Client: The target is a dihydrodipicolinate synthase family protein from an unclassified Mesorhizobium, and the binder is an 81-residue minibinder. What follows concerns computed structures and predicted binding effects; none of it has been measured in an experiment.

Target sequence: MIYNNPIAYGVDVTPAILRTLEDVEQIICIKEESGDIRRVTDLYNEFGDRFAVFCGVDDLILESLALGVTGWVSGMTNAWPEECVRIFELGQTGKFAEALQLYRIMTPAFHLDTSVKLVQYIKLAEHLVYGAPEWTRAPRLPLAGEERERVVSVINNTIASLSKRNSEAA

Starting binder: SAREARLRKLRFFISYTEAAIARYEADPNLSPRRKVALQVYRQQLPDFQRAYELVRDNGDVEGGEVVLHEEGGVRQYMFFS

In silico complex, binder last:
């Protein structure tokens, strides 16, 4: 096997860092998680098809699909698998107007994935959607106080908006 | 129940991933990018299957649910176009 981990990722996998990896044949995918959508075409312009670029933040997935990313590495799919699959399928088939209706409902929750506490936020979303356990393993503490209340409000608003959309579609 | 909802989620991921694998395996002209996608989907599928078994077999026992979330943190799902 000529590679162990095909994905390069990190806080910011810049073009300068990727130039140092270009000869490492085992690295074929890039998780783009800088938060700068302009990076997608910059990477393709510089490296062509050398690297498959993946959207690495949930709240840029539809934009990234429009720019031709290979795929999506998603955290909030754990809480909303059907909605995330739908956005991905609509975006990859060019149905952006239809995708946008669902995407706008999801992005307030998707913004939570940019926090250092994204694990706790995703677990809280799973708890509120499915009743899954919220706790985390030490040293990572569960959310509490005003922070938890704010995140609960965002997630519950998303759940309510999805419920209304589903009722209207029926 | 929370157990039933989690099993439904895991069945959804398993079915979606199996369909993607079948589609790629049937394609005689896979691009290099899609060959990598197939490899990643094949790696993800056993993780979802193991999680399904843990939730199914440990039921309402919180240990089964905790093990699912704690073995690598939150699992990120990879989609390929």
């Amino acid at each position: 096997m000529i590679y162990n981990n095909p994905i390069a990722y990190g806080v910011d996998v810049t073009p300068a860092i990727l130039r140092t990896l270009e000869d490492v044949e085992q690295i074929i995918c890039i998780k783009e998680e800088s938060g700068d959508i302009r990076r997608v075409t910059d990477l393709y312009n510089e490296f062509g098809d050398r690297f498959a670029v993946f959207c690495g933040v949930d709240d840029l997935i539809l934009e990234s699909l429009a720019l031709g990313v290979t795929g999506w590495v998603s955290g909030m799919t754990n809480a909303w698998p059907e909605e995330c699959v739908r956005i991905f399928e609509l975006g990859q088939t060019g149905k952006f107007a239809e995708a946008l209706q669902l995407y706008r409902i999801m992005t307030p929750a998707f913004h939570l994935d940019t926090s250092v506490k994204l694990v706790q936020y995703i677990k809280l979303a799973e708890h509120l959607v499915y009743g899954a356990p919220e706790w985390t393993r030490a040293p990572r503490l569960p959310l509490a106080g005003e922070e938890r209340e704010r995140v609960v409000s965002v997630i519950n608003n998303t759940i309510a908006s999805l419920s209304k959309r589903n009722s209207e579609a029926a | 129940s929370a157990r039933e909802a989690r099993l439904r989620k895991l069945r959804f991921f398993i079915s979606y991933t199996e369909a993607a694998i079948a589609r790629y395996e049937a394609d005689p002209n896979l691009s290099p990018r899609r060959k990598v996608a197939l490899q990643v989907y094949r790696q993800q599928l056993p993780d979802f299957q193991r999680a399904y078994e843990l939730v199914r077999d440990n039921g309402d026992v919180e240990g089964g649910e905790v093990v699912l979330h704690e073995e690598g943190g939150v699992r990120q799902y990879m989609f390929f176009s």

How does the starting design sit?

Consultant: Three binder regions make most of the modelled contacts. Helix 1 lies over the target's Pro81, Val85 and Tyr130, using Lys9, Phe12, Phe13 and Tyr16. Lys9 also forms a salt bridge with target Glu126. The binder's C-terminal strand pairs with the target strand around Trp72 and Ser74, placing Phe79 among Trp72, Thr77, Cys84, Val85 and Phe88. Between them, a loop brings Val74 to target Val119, Ile122 and Lys123. Helices 2 and 3 add contacts at the edges.

Client: Take K9S, on helix 1, with S81Y, at the binder's C-terminus.

Consultant: This variant is expected to reduce affinity, so the working design stays as it is. Lys9 had the salt bridge with target Glu126 and packed on Pro81 and Tyr130; Ser9 makes only slight contact with Asn78 and Pro81. Tyr81 keeps the backbone pairing with target Thr70 and gains packing on Thr70 and Gln92. A likely cost is that serine is too short to replace lysine's contacts, though the whole pose also shifts.

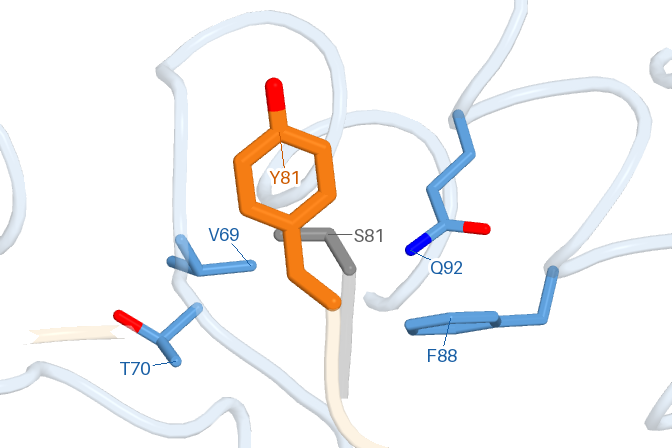
S81Y beside target Thr70 and Gln92, with the old side chain in gray, the new one in orange and the target's residues in blue. Here and below, any dashes link polar atoms that lie close in one sampled model; the text counts only contacts that most of the models share.

Client: Next, F12S on helix 1 and F79Y on the C-terminal strand.

Consultant: Predicted affinity falls sharply, and neither substitution is kept. Phe12 packed on target Pro81, Glu82 and Val85, while Phe79 filled the site around Trp72 and Phe88. The variant has no reliable modelled pose, so its new contacts can't be read. Both changes add polarity where the binder had purely hydrophobic side chains, a plausible reason for the loss.

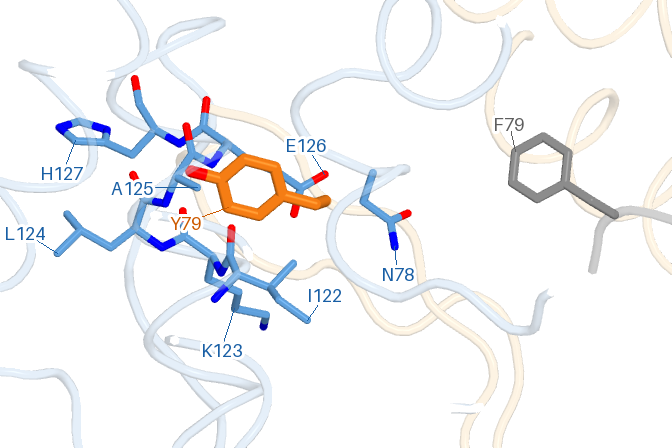
F79Y, with the variant laid onto the earlier design's pose, near target Asn78, Ile122 and Lys123.

Client: What about A5E, on helix 1, together with Q76E, in the loop before the C-terminal strand?

Consultant: The pair is predicted to be helpful, and both substitutions enter the working design. Gln76 had a hydrogen bond to target Lys31; Glu76 makes a salt bridge with it, and opposite charges probably suit this spot better. Residue 5 packs on target Tyr130 before and after. Elsewhere, Lys9 gives up its salt bridge with Glu126, while Arg6 gains a hydrogen bond to Tyr130. The two effects aren't separated.

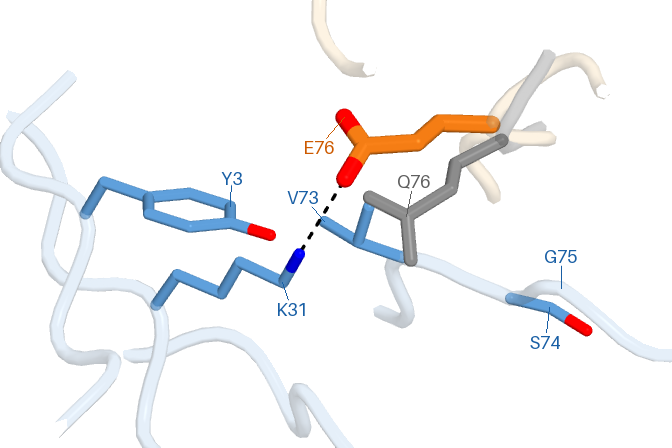
Q76E beside target Lys31, Val73 and Ser74.

Client: Now K9H, with Y77F on the C-terminal strand.

Consultant: This one is predicted to be harmful, so Lys9 and Tyr77 remain. His9 still packs on target Pro81 and Tyr130 but drops lysine's hydrogen bond to the backbone of Ala79. Phe77 keeps all of tyrosine's listed contacts: backbone pairing with Ser74 and packing on Thr77 and Asn78. The lost hydrogen bond may contribute, but the contacts don't settle which substitution costs more.

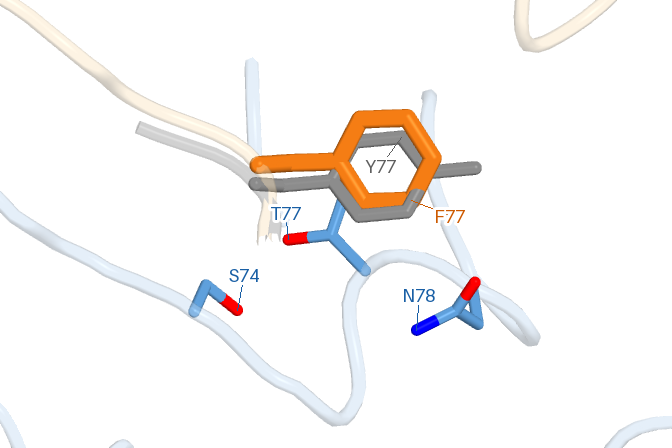
Y77F beside target Ser74, Thr77 and Asn78.

Client: Consider Y16D on helix 1 with R33Q on helix 2.

Consultant: A large drop in predicted affinity follows, and the working design is unchanged. Tyr16 packed on target Val85 and Glu89, and Arg33 formed a salt bridge with Asp49. No trustworthy pose is available for the variant. Asp16 would bring negative charge near Glu89, and Gln33 cannot offer arginine's charge to Asp49, so both changes look unfavorable in principle.

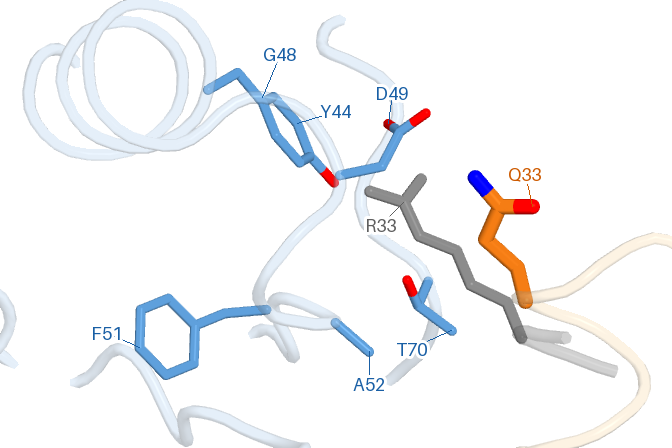
R33Q, with the variant laid onto the earlier design's pose, near target Asp49, Ala52 and Thr70.

Client: And R33L, with V74A in the loop?

Consultant: It is expected to reduce affinity strongly; neither substitution is adopted. Leu33 loses the salt bridge with target Asp49 and packs on Phe88 and Glu89 instead. Ala74 retains Ile122 but loses contact with Val119 and Lys123, consistent with its smaller side chain. The binder also shifts, and contacts from Ala2 and Glu5 on helix 1 disappear, so the damage can't be pinned on one position.

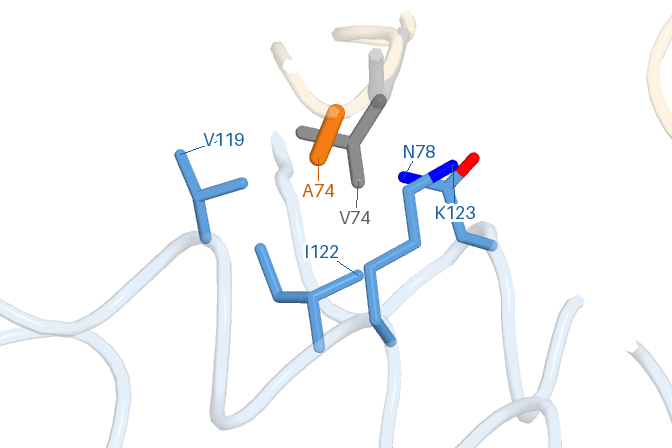
V74A beside target Val119, Ile122 and Lys123.

Client: Try E5I on helix 1 and R75H in the loop.

Consultant: Predicted affinity falls by a large margin, leaving the working design in place. Curiously, the substituted residues keep their listed contacts: Ile5 packs on target Tyr130, and His75 keeps the backbone hydrogen bond to Asn78. The visible losses are next door, where Arg6 loses its hydrogen bond to Tyr130 and Arg8 its salt bridge with Glu82. Those may matter, but they don't fully explain the size of the drop.

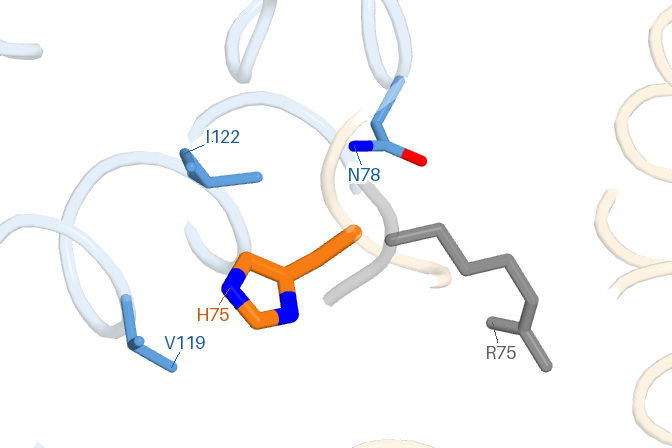
R75H beside target Asn78, Val119 and Ile122.

Client: A triple: R6W on helix 1, R33T on helix 2 and D60W in a loop.

Consultant: The combination is predicted to be harmful, and none of it is retained. Trp6 exchanges arginine's hydrogen bond to target Tyr130 for packing on Glu126, Tyr130 and Ala132. Trp60 still packs on Pro133. Thr33, however, has only faint contact with Ile28, Ala52 and Thr70, without the salt bridge to Asp49. Losing that charge pair is a reasonable suspect, but the trio hides individual effects.

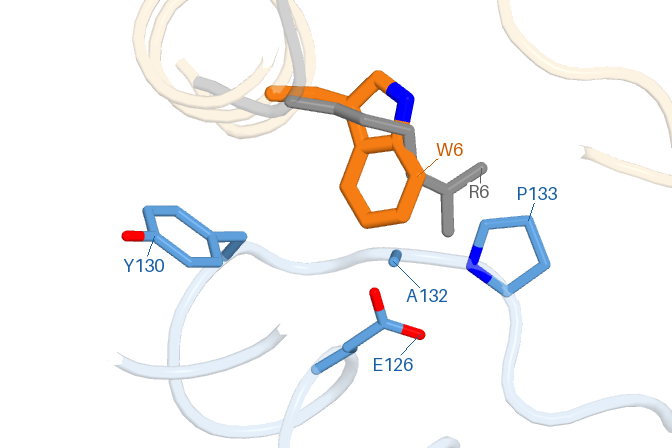
R6W beside target Glu126, Tyr130 and Ala132.

Client: K9H returns, this time with F13M, also on helix 1.

Consultant: Here predicted affinity rises, and both substitutions join the working design. His9 packs on target Pro81 and Tyr130, as lysine did, and its hydrogen bond moves from the backbone of Ala79 to that of Asn78. Met13 keeps Thr77 and exchanges Val85 for Pro81. Methionine's hydrophobic side chain seems to suit this surface. K9H lost ground beside Y77F, so its effect appears to depend on its partner, and the gain can't be assigned to either change alone.

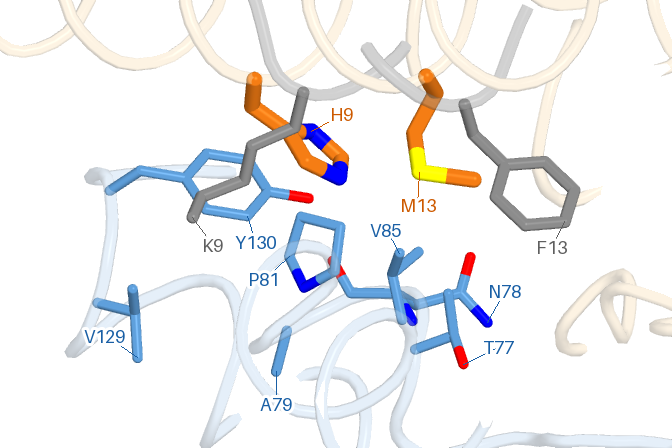
K9H and F13M beside target Thr77, Asn78, Pro81 and Tyr130.

Client: What of V74T in the loop and F79W on the strand?

Consultant: The variant is expected to reduce affinity greatly, so Val74 and Phe79 stay. Thr74 still packs on target Val119 and Ile122. Trp79 preserves the backbone pairing with Trp72 and gains a hydrogen bond to Thr77, but loses packing on Ser74 and Cys84. Tryptophan may simply be too large for the space phenylalanine occupies, though threonine's added polarity could also contribute.

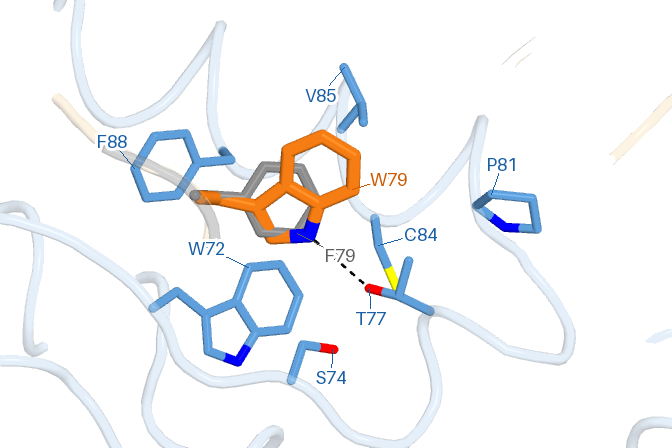
F79W beside target Trp72, Thr77, Cys84, Val85 and Phe88.

Client: E5S and F12K, both on helix 1?

Consultant: Strongly harmful, according to the predictions, and the working design doesn't change. Ser5 still packs on target Tyr130. Lys12 gains a salt bridge with Glu82 but gives up phenylalanine's packing on Pro81 and Val85. The new charge pair probably fails to repay the lost hydrophobic contact, although E5S may share the blame.

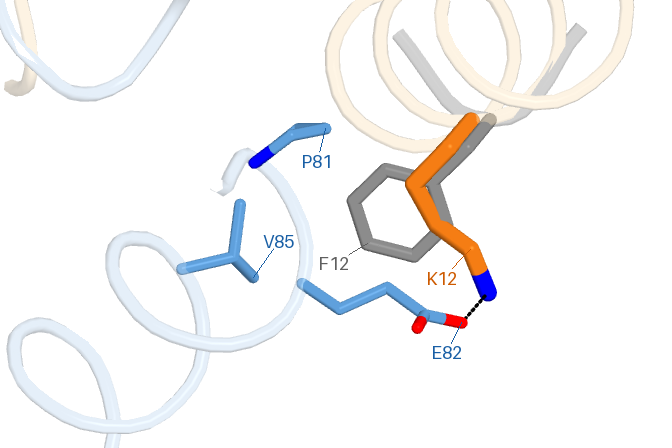
F12K beside target Pro81, Glu82 and Val85.

Client: Then H9S, with F80S near the end of the strand.

Consultant: Predicted affinity drops a long way, and neither serine is carried forward. Ser9 forms a hydrogen bond to target Tyr130 and still packs there, but it loses Pro81 and the bond to the backbone of Asn78. Phe80 packed on Phe54; Ser80 makes no lasting contact with the target. Small, polar serine is a poor substitute for an aromatic ring there, but the pose moves too, and the two costs remain mixed.

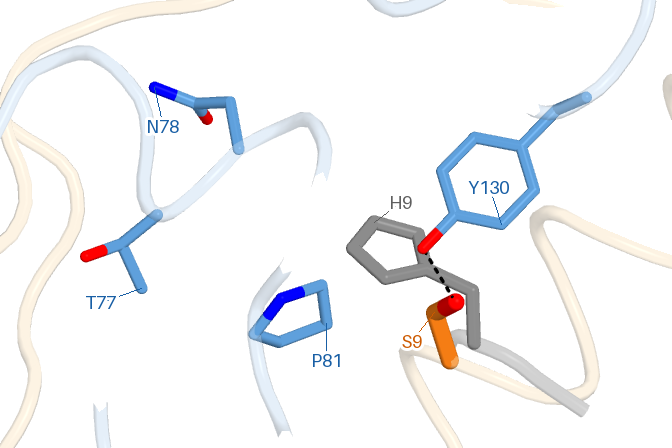
H9S beside target Asn78, Pro81 and Tyr130.

Client: F79P on the strand and S81R at the C-terminus?

Consultant: This pair is predicted to be very harmful, so the working design holds. Phe79 and Ser81 both had backbone pairing with the target, at Trp72 and Thr70, and Phe79 packed on several hydrophobic residues. Neither Pro79 nor Arg81 keeps a steady contact. Proline lacks phenylalanine's aromatic surface and is generally ill-suited to a paired strand, which likely contributes to the shifted pose.

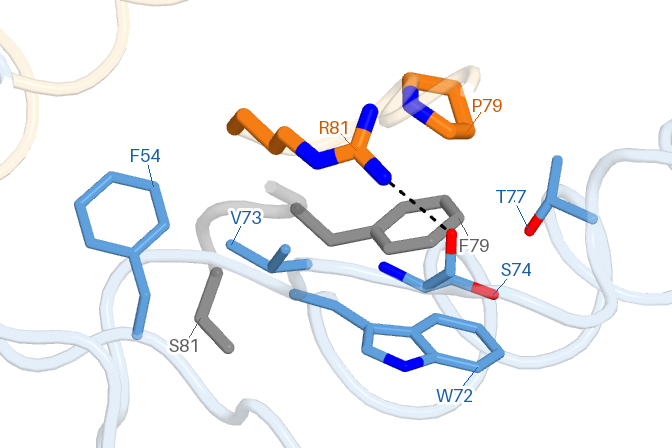
F79P and S81R, with the old binder laid onto the new pose, near target Phe54, Trp72 and Ser74.

Client: Another triple: V36I on helix 2, E62R on helix 3 and E71D in the loop.

Consultant: The trio is expected to enhance affinity, and all three substitutions are carried forward. Ile36 packs on target Ile28, which Val36 only grazed. Arg62 keeps glutamate's contact with Trp135 and adds Pro133. Asp71 forms a salt bridge with Arg137, where Glu71 had little contact, and Arg6 gains one with Glu126. More hydrophobic contact and better-paired charges plausibly help together; no single change earns the credit.

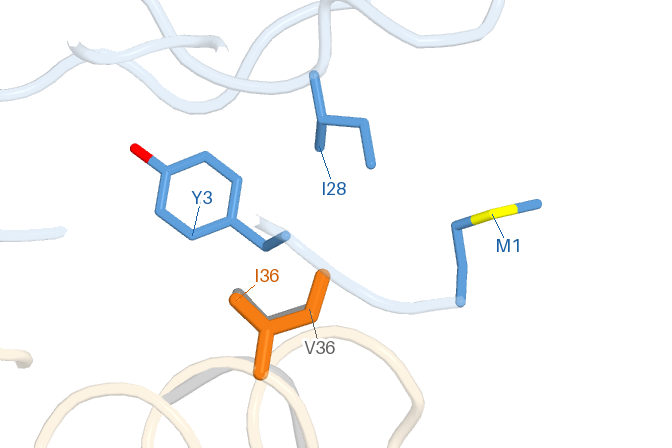
V36I beside target Ile28, Tyr3 and Met1.

Client: How about E5D on helix 1 and R75K in the loop?

Consultant: Predicted to be harmless: affinity stays about the same, and the working design keeps Glu5 and Arg75. Asp5 still packs on target Tyr130, and Lys75 retains the backbone hydrogen bond to Asn78. Both substitutions preserve charge, which fits the neutral result.

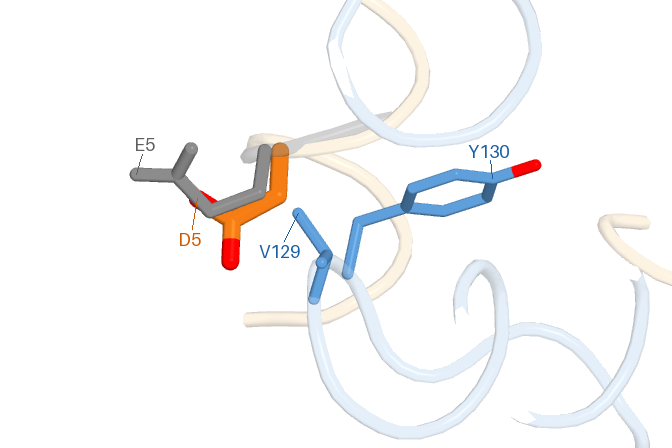
E5D beside target Tyr130 and Val129.

Client: H9F on helix 1, D71A in the loop and Y77F on the strand?

Consultant: Predicted affinity falls heavily, and all three are left out. Phe9 keeps target Pro81 and Tyr130 and adds Asn78, while Phe77 again retains tyrosine's contacts. Ala71 loses the salt bridge with Arg137, and Arg6 loses its own with Glu126. Missing charge pairs are the clearest visible cost, but the separate contributions are unknown.

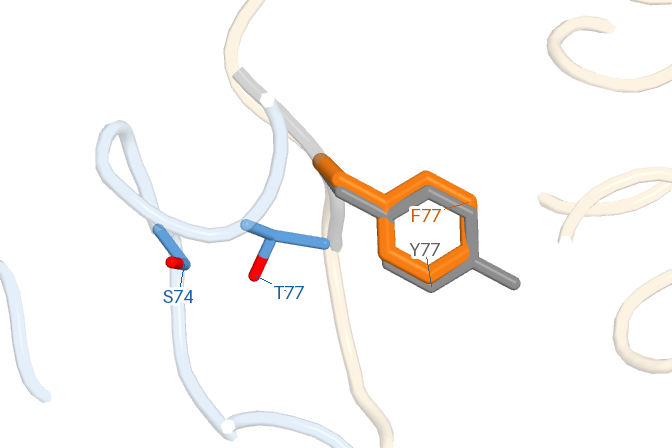
Y77F beside target Ser74 and Thr77.

Client: And Q43E on helix 2, R62Y on helix 3 and F80Q on the strand?

Consultant: The variant is expected to reduce affinity severely, so the working design stands. Residue 43 has no steady target contact in either version. Tyr62 loses arginine's packing on target Pro133 and Trp135, and Gln80 loses phenylalanine's packing on Phe54. Replacing an aromatic side chain with a polar one probably hurts at position 80, but the pose shifts as well, so the costs can't be divided.

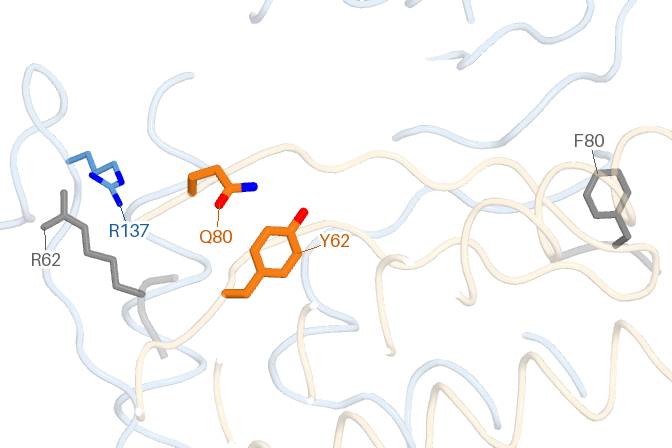
F80Q and R62Y, with the old binder laid onto the new pose, near target Arg137.

Client: Which design comes out best overall?

Consultant: The working design after V36I, E62R and E71D. It also carries A5E, Q76E, K9H and F13M, and its predicted affinity is far higher than the starting design's.

Final binder: SAREERLRHLRFMISYTEAAIARYEADPNLSPRRKIALQVYRQQLPDFQRAYELVRDNGDVRGGEVVLHEDGGVREYMFFS

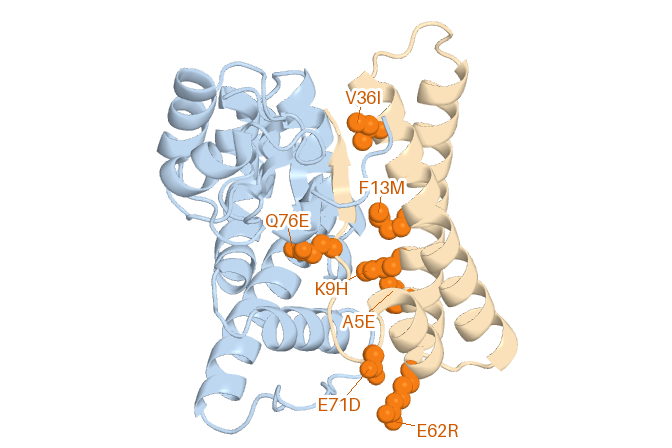
The whole final complex, with the target in pale blue, the binder in pale orange and the side chains that differ from the start as orange spheres.

Client: So what does this target want from a binder?

Consultant: The predictions favor a hydrophobic core with matched charges around it. At position 79, keep phenylalanine against target Trp72, Val85 and Phe88: tyrosine, tryptophan and proline all appear in strongly losing variants, though never alone. Phe12 on Pro81 and Val85, and Phe80 on Phe54, also look worth keeping; their polar replacements fare badly, again in company. Val74 suits the patch at Val119 and Ile122, with the same caution.

Around that core, the predictions favor acids at binder positions 76 and 71, facing target Lys31 and Arg137, and arginine at 33, near Asp49. Position 9 favors a side chain that reaches Pro81 and Tyr130; histidine serves in the best design, and serine does poorly twice. Position 5 tolerates aspartate in place of glutamate, while isoleucine and serine appear only in losing pairs. Tyr77 is best left alone, though the contacts don't show why.

Avoid small or polar replacements in the hydrophobic core, and avoid giving up a charge pair without a replacement. Most substitutions were tried in combination, so these are leanings to test one at a time, not settled rules.